The binder covered a mostly helical surface near the C-terminus of its target, the IIA component of a phosphoenolpyruvate-dependent sugar phosphotransferase system. Leucine and isoleucine side chains made part of this surface hydrophobic, with aspartates, arginines and neighbouring loops around them. Every structure and binding effect described here was predicted by computation, and none was measured.

Target sequence: MIDNITADNLHLGCHAKNKAEVLAMIGKEFKLKGYINQDCISFLAEREQQVSTFLGNGITLPHLPKSATNIIVKTGVEIFQFPDGVIWDRSNVMFIAIGVIAKEKEHIDVLKDIASIFSDEIIANALSLISNKQDFLRILNRK

Starting design, a 70-residue minibinder: SSKPFTREEVEKMLRGIVERAAKKRPRAREEFERLAREAMAEILKVLGNNRKVLKIVAKFGLKAKRIAAQ

Predicted starting complex, target first:
């Protein structure tokens, strides 16, 4: 389940000027942590342009298009909080981006659990405001 | 994971929100502090119900965020 997410996978208090900067930040983190064996920033942008990954409640789920799965080394999730918000689409503001690299279906189930949690507006709003990683994890892991 | 938030845990959440808002708009610190005290007073009435606590935290935080952006 989502209990595999630790403080090392949380990036609270982030700032970005626009969507492109958010995707660059995510792609750089994926490369740094060894989830991918080559730069994926353009692939994240390609996927986002096909169909926005915005889910509502200020949440996005950036991930790779199917054409890029050959660059995946290992499965990982990185959560980025942008307390001041980032314009994602014309009228949508993102506050939390859940970056996903997934090789196998089981991690898709974890991401669905995360998306289900963020479908709760009260929880999504609270998590967009929390500045302490342990408090964030406690709210996120409230099964 | 339904364990009730303690008063201390809630105080830390509210403190974090105040400090972020005051960093963005220092001159409004006293207003942020006042709103946090009001939120805590309401939270103490519902301590034990994590969802109701988080609702009040979020209401306070969104208000503080709006003031900080002015």
């Amino acid at each position: 389940m989502i209990d595999n997410i630790t403080a090392d996978n949380l990036h609270l208090g982030c700032h970005a000027k626009n969507k492109a900067e958010v995707l660059a930040m995510i792609g750089k983190e994926f490369k740094l942590k060894g989830y991918i064996n080559q730069d994926c920033i353009s692939f994240l942008a390609e996927r986002e342009q096909q169909v926005s990954t915005f889910l509502g409640n200020g949440i996005t789920l950036p991930h790779l298009p199917k054409s890029a799965t050959n660059i995946i080394v290992k499965t990982g999730v990185e959560i980025f909080q942008f307390p001041d918000g980032v314009i994602w689409d014309r009228s949508n503001v993102m506050f939390i981006a859940i970056g996903v690299i997934a090789k196998e279906k089981e991690h898709i189930d974890v991401l669905k659990d995360i998306a289900s949690i963020f479908s709760d507006e009260i929880i999504a709003n609270a998590l967009s405001l929390i500045s302490n990683k342990q408090d964030f994890l406690r709210i996120l892991n409230r099964k | 994971s339904s364990k009730p938030f303690t008063r201390e845990e809630v105080e830390k959440m509210l403190r974090g929100i105040v400090e972020r808002a005051a960093k963005k708009r220092p001159r409004a610190r006293e207003e942020f502090e006042r709103l946090a005290r009001e939120a805590m007073a309401e939270i103490l009435k519902v301590l034990g119900n994590n969802r109701k606590v988080l609702k009040i935290v979020a209401k306070f935080g969104l208000k503080a965020k709006r003031i900080a952006a002015q």

The binder's third helix lay against target Ile122, Asn125, Leu129 and Ile139. Its first helix reached from target Asp135 to Pro83 and Asp84, and its N-terminal loop ran beside target Arg138.

## Mutant 1: A58R

Binder Ala58, in the third helix, rested on target Asn125. Replacing it with arginine had a large negative predicted effect, and the starting design remained the running best. The mutant could not be placed reliably on the target, perhaps because a long, charged side chain did not fit where a methyl group had sat.

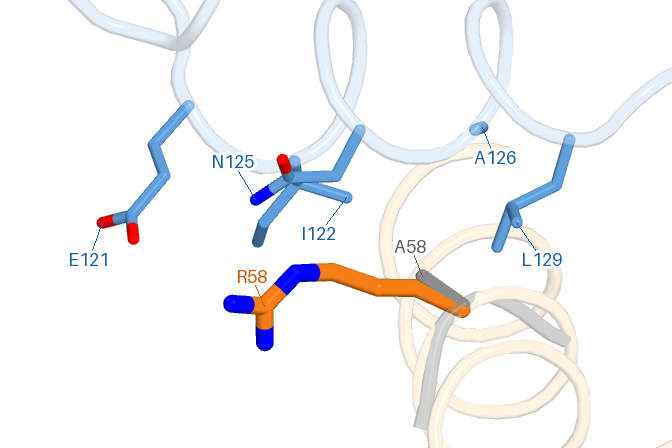
A58R, with the old side chain in gray, the new one in orange, and target Glu121, Ile122, Asn125, Ala126 and Leu129 in blue. These views use one predicted model apiece and draw its polar contacts as dashes; only those that persist from model to model count as bonds in the text.

## Mutant 2: R51M

Arg51, in the binder's third helix, formed a salt bridge with target Asp120 and leaned on Ile122. With methionine there, the modelled interaction became much weaker. No dependable binding geometry emerged. Methionine is flexible but uncharged, so losing the salt bridge was a plausible cause.

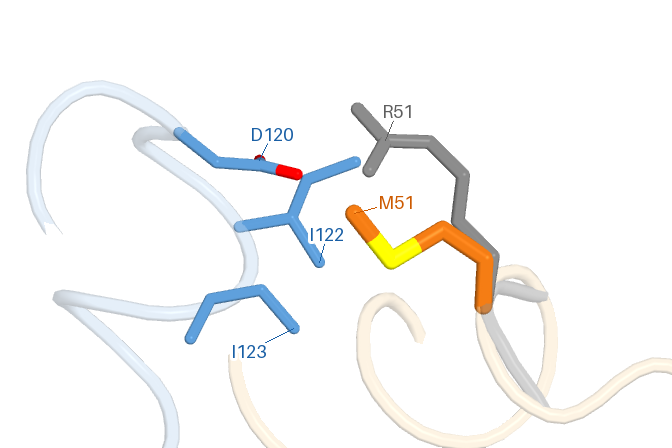
R51M, overlaid on the earlier design's pose, with target Asp120, Ile122 and Ile123.

## Mutant 3: S2H

Histidine replaced Ser2, a binder loop residue that only grazed target Lys143. The predicted effect was positive, and this mutant became the running best. His2 lay against Lys143, while elsewhere binder Arg20 gained a hydrogen bond to target Gln81. The ring probably offered more surface to the end of the target chain, though the distant bond may also have contributed.

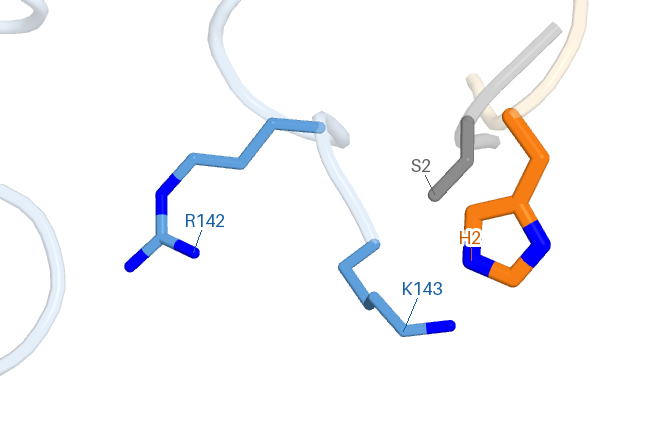
S2H beside target Arg142 and Lys143.

## Mutant 4: R51Y

On the S2H background, tyrosine took the place of binder Arg51, the partner of target Asp120 and Ile122. The modelled interaction weakened sharply, and the substitution was dropped. The complex was too uncertain to show new contacts. As with methionine, the result suggested that this version of the binder relied on the charge pair with Asp120.

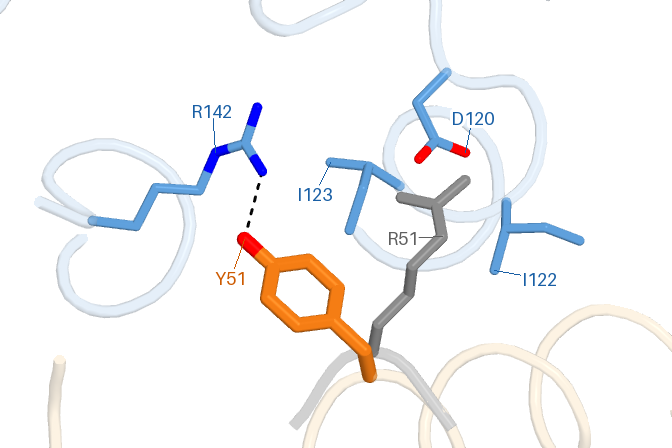
R51Y with target Asp120, Ile122, Ile123 and Arg142.

## Mutant 5: K65R

Binder Lys65, late in the third helix, hydrogen-bonded to the backbone of target Pro83 and touched Phe95. Substituting arginine had a large positive predicted effect, making S2H+K65R the running best.

Arg65 kept those contacts, added hydrogen bonds to the backbone and side chain of target Ser128, and settled against Leu129. Its flat guanidinium group can donate hydrogen bonds in several directions, which likely let it bridge the Pro83 loop and the Ser128 helix. The gain came even though binder Arg20 lost its hydrogen bonds to target Gln81 and the Leu129 backbone, along with its contact with Ser131.

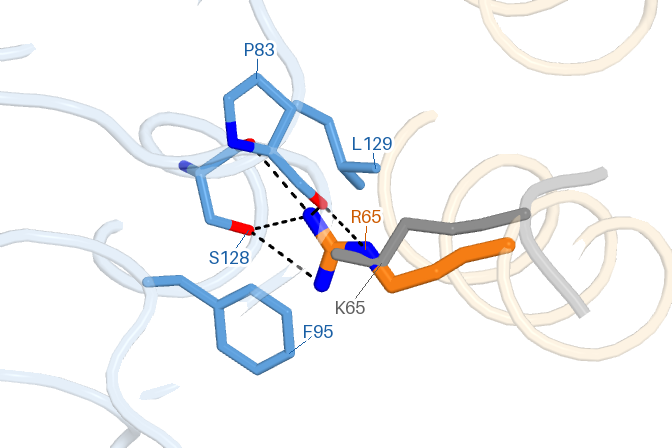
K65R among target Pro83, Phe95, Ser128 and Leu129.

## Mutant 6: L62F

Leu62, in the binder's third helix, sat against target Asn125 and Leu129. Phenylalanine made the modelled interaction far weaker and was not kept. The binder adopted a different pose, in which Phe62 met target Asn57, Phe95, Ala124 and Asn125 and had left Leu129. The rigid ring was probably too bulky for the space that leucine had filled.

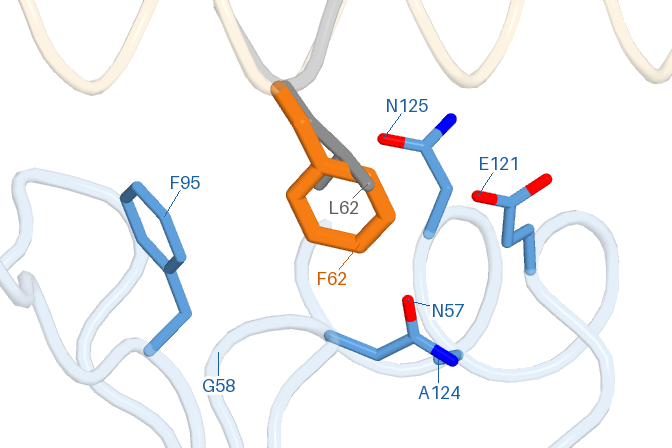
L62F, with the two binders superimposed, near target Asn57, Phe95, Ala124 and Asn125.

## Mutant 7: K12R

Binder Lys12, in the first helix, made a salt bridge with target Asp135. When it was changed to arginine, the modelled interaction got stronger, and S2H+K65R+K12R became the running best. Arg12 preserved the salt bridge and also reached target Asn132. The broader head group seemed to add contact without giving up the charge pair.

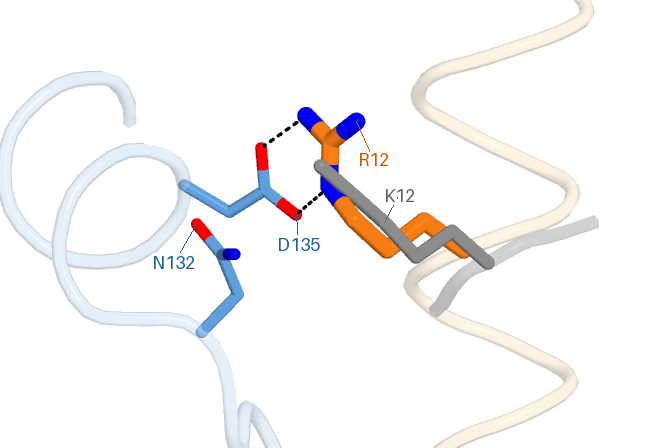
K12R next to target Asn132 and Asp135.

## Mutant 8: I17V

Valine shortened binder Ile17, which rested on target Leu129 from the first helix. The predicted effect was neutral, and the running best stood. Val17 only skimmed Leu129, and binder Leu62 also lost contact with it. The contacts did not explain why this looser packing carried no evident cost.

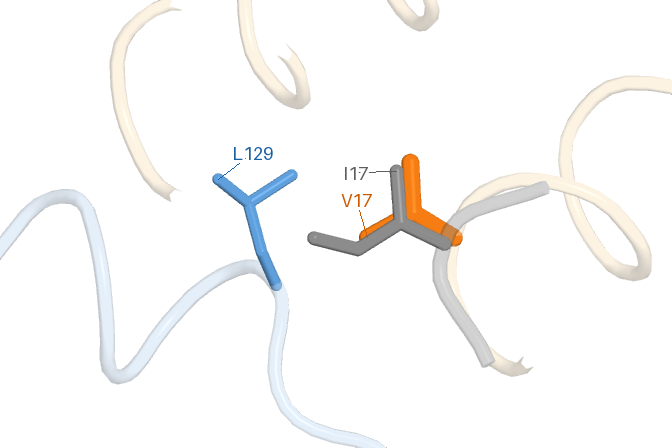
I17V facing target Leu129.

## Mutant 9: P4K

Pro4, in the binder's N-terminal loop, made marginal contact with target Arg138. Lysine left the modelled interaction essentially unchanged, so proline stayed. Lys4 formed a backbone hydrogen bond to Arg138. Proline had made such a bond in the starting design, suggesting that it owed little to the side chain.

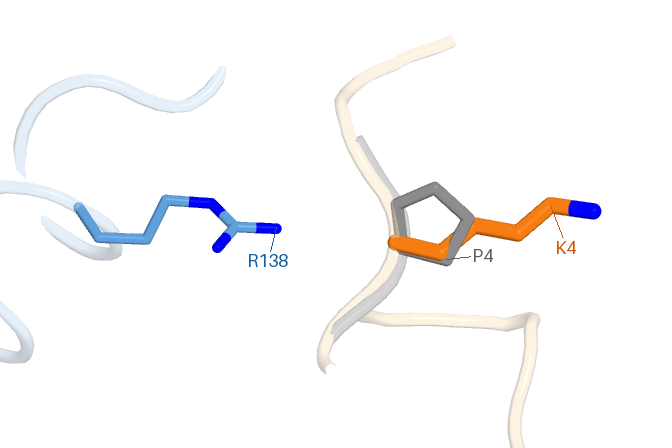
P4K alongside target Arg138.

## Mutant 10: R20V

Binder Arg20, in the first helix, lay against target Pro83. Exchanging it for valine had no appreciable predicted effect, and arginine was retained. Val20 just brushed target Pro83 and Ser131, so arginine's length and charge apparently contributed little here.

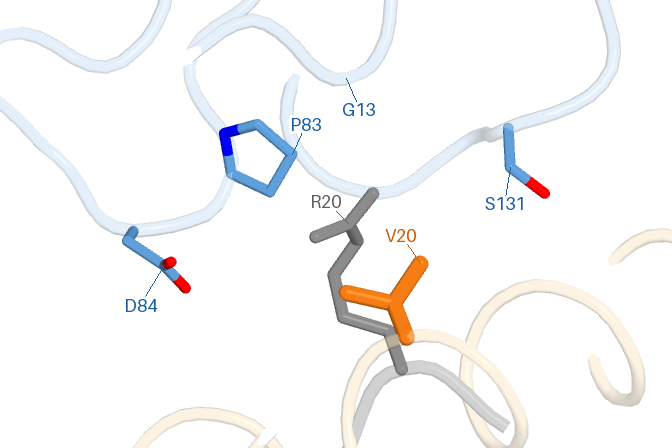
R20V with target Gly13, Pro83, Asp84 and Ser131.

## Mutant 11: R12E

Glutamate reversed the charge of binder Arg12, which touched target Asn132 and paired with Asp135. The modelled interaction held about level, and Arg12 stayed in the running best.

Glu12 sat against the like-charged Asp135, but hydrogen-bonded to Asn132 and formed a salt bridge with target Arg138. Binder His2 and Lys3 gained contact with target Arg142, bringing positive charges together in the case of Lys3, which also lost its backbone hydrogen bond to Arg138. Gains and losses may have cancelled, since this patch offered a partner for either charge.

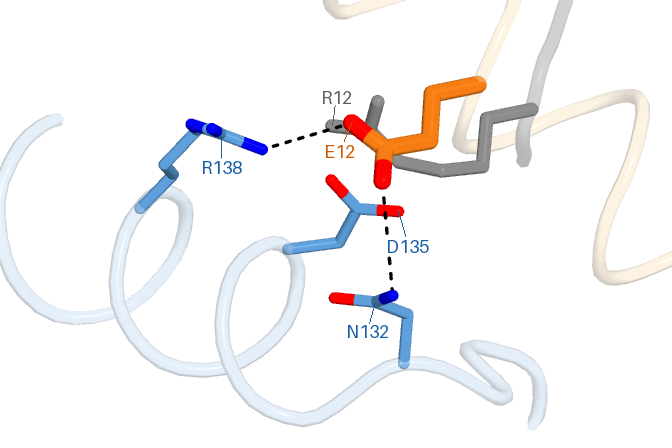
R12E near target Asn132, Asp135 and Arg138.

## Mutant 12: R20L

Leucine was substituted for binder Arg20, the neighbour of target Pro83. The predicted effect was negligible, leaving the running best as it was. Leu20 also rested on Pro83, consistent with a nonpolar contact that needed no charge.

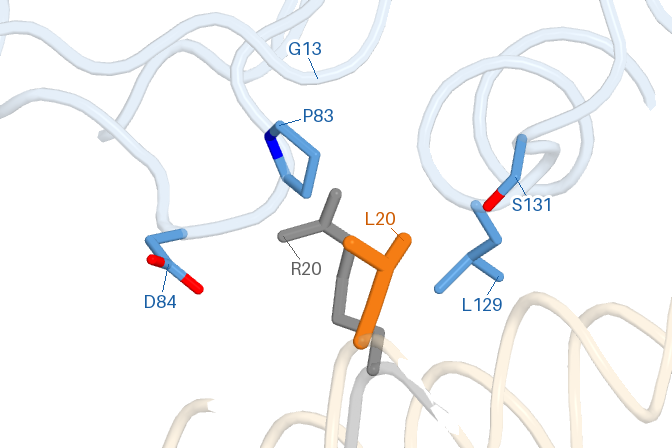
R20L with target Pro83, Asp84, Leu129 and Ser131.

## Mutant 13: G61R

Gly61, in the binder's third helix, was at the edge of contact with target Leu129. Introducing arginine had a strongly negative predicted effect, and glycine was kept. No trustworthy arrangement of the complex was found. The helix probably passed too close to the target here to accommodate a large side chain.

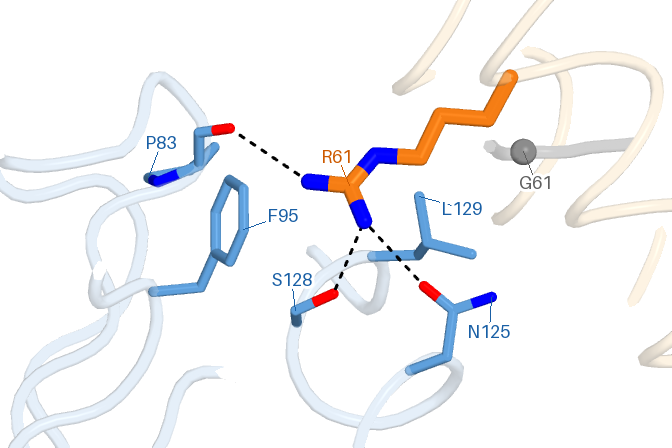
G61R amid target Pro83, Phe95, Asn125, Ser128 and Leu129.

## Mutant 14: R20M

Binder Arg20, still against target Pro83, was changed to methionine. The modelled interaction became neither stronger nor weaker, and the substitution was not carried forward. Met20 maintained the Pro83 contact. Together with valine and leucine, this pointed to a tolerant position.

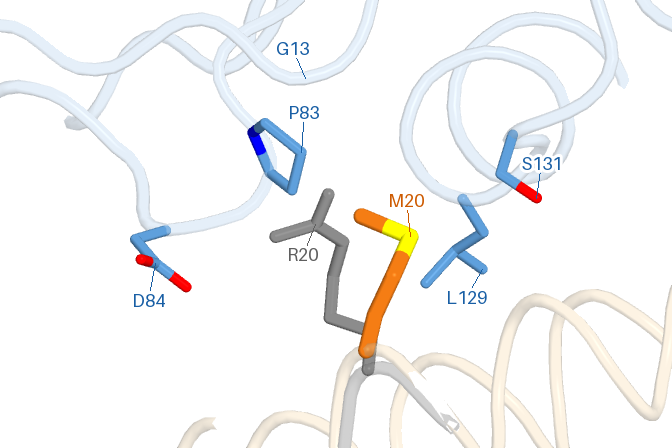
R20M beside target Pro83, Asp84, Leu129 and Ser131.

## Mutant 15: F5L

Phe5, in the binder's N-terminal loop, leaned on target Arg138. With leucine in its place, the predicted effect was neutral and the running best unchanged. Leu5 still touched Arg138, binder Pro4 regained its backbone hydrogen bond to that residue, and binder Met13 reached target Ile139. An aromatic ring appeared unnecessary for this contact.

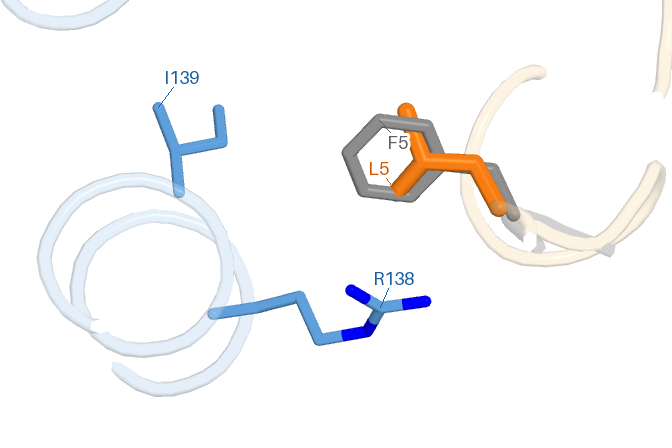
F5L next to target Arg138 and Ile139.

## Mutant 16: R51Y

Tyrosine again replaced binder Arg51, now on the S2H+K65R+K12R background. The arginine paired with target Asp120, touched Ile122 and lay near the like-charged Arg142. This time the modelled interaction stayed about the same, and Arg51 was retained.

Tyr51 hydrogen-bonded to Asp120 and lay against it, Ile122 and Ile123. The substitution had been very damaging before K65R+K12R were present. Their added contacts may have held the binder in place well enough for tyrosine's hydroxyl and ring to stand in for the salt bridge, although neither could be credited alone.

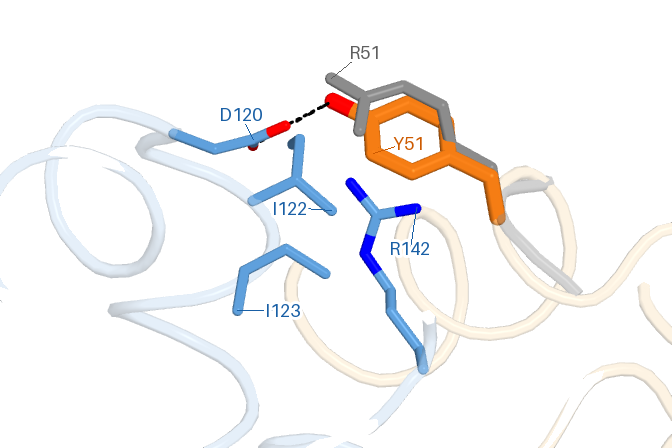
R51Y near target Asp120, Ile122, Ile123 and Arg142.

## Mutant 17: R65W

Binder Arg65 hydrogen-bonded to target Pro83 and Ser128 and contacted Phe95 and Leu129. The predicted effect of tryptophan was negative, so arginine remained. Trp65 kept the Pro83 backbone bond and the Phe95 contact, but lost Ser128 and Leu129, and binder Leu62 also came away from Leu129.

Binder Arg20 recovered its hydrogen bonds to target Gln81 and the Leu129 backbone, and binder His2 touched target Arg142, apparently without making up the loss. Like lysine, tryptophan missed Ser128 and Leu129, which likely explained arginine's advantage over both.

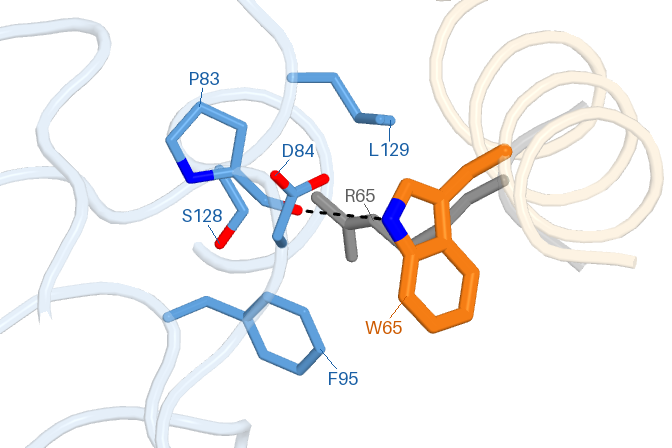
R65W among target Pro83, Asp84, Phe95, Ser128 and Leu129.

## Mutant 18: K55F

Lys55, in the binder's third helix, lay across target Ile122. Phenylalanine made no real difference to the modelled interaction and was not adopted. Phe55 touched the same residue, so lysine's hydrocarbon stem may already have supplied the useful packing.

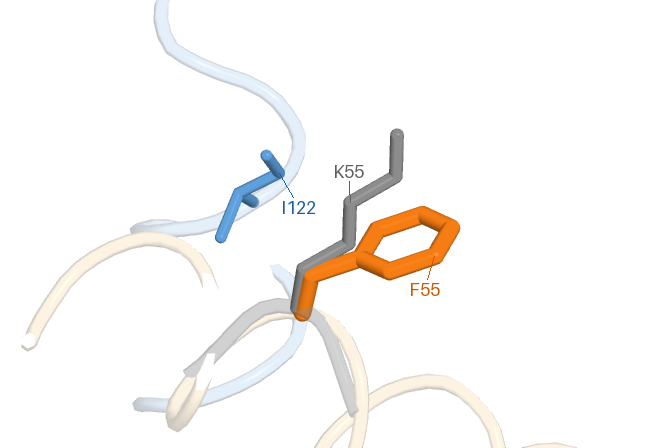
K55F facing target Ile122.

## The overall best and what the predictions favored

The overall best was S2H+K12R+K65R, with a confidently modelled interface and a predicted interaction much stronger than that of the starting design.

Final sequence: SHKPFTREEVERMLRGIVERAAKKRPRAREEFERLAREAMAEILKVLGNNRKVLKIVAKFGLKARRIAAQ

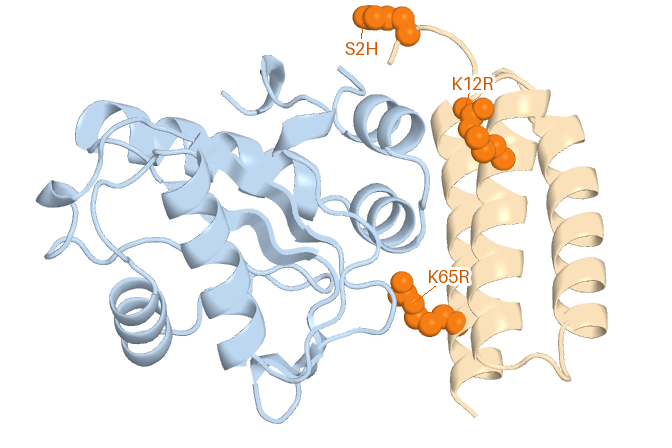
The whole final complex, with the target in pale blue, the binder in pale orange, and the substituted His2, Arg12 and Arg65 side chains as orange spheres.

The predictions were most sensitive to the binder's third helix. They favored arginine at position 65, linking target Pro83 and Ser128 while lying against Phe95 and Leu129. Arginine at 51, paired with target Asp120, was the safest choice, since tyrosine matched it only once K65R+K12R were present. Near target Asn125 and Leu129, they favored small residues at binder positions 58 and 61 and leucine at 62.

Smaller predicted gains came from binder His2 against target Lys143 and from binder Arg12 beside target Asn132 and Asp135. Glutamate, which also reached Asn132, served about as well at 12. Binder positions 4, 5, 17, 20 and 55 tolerated the substitutions tried without benefiting from them. The predictions argued against tryptophan at 65, against removing the charge at 51 without support elsewhere, and against bulkier side chains at 58, 61 and 62, where the third helix lay close to the target.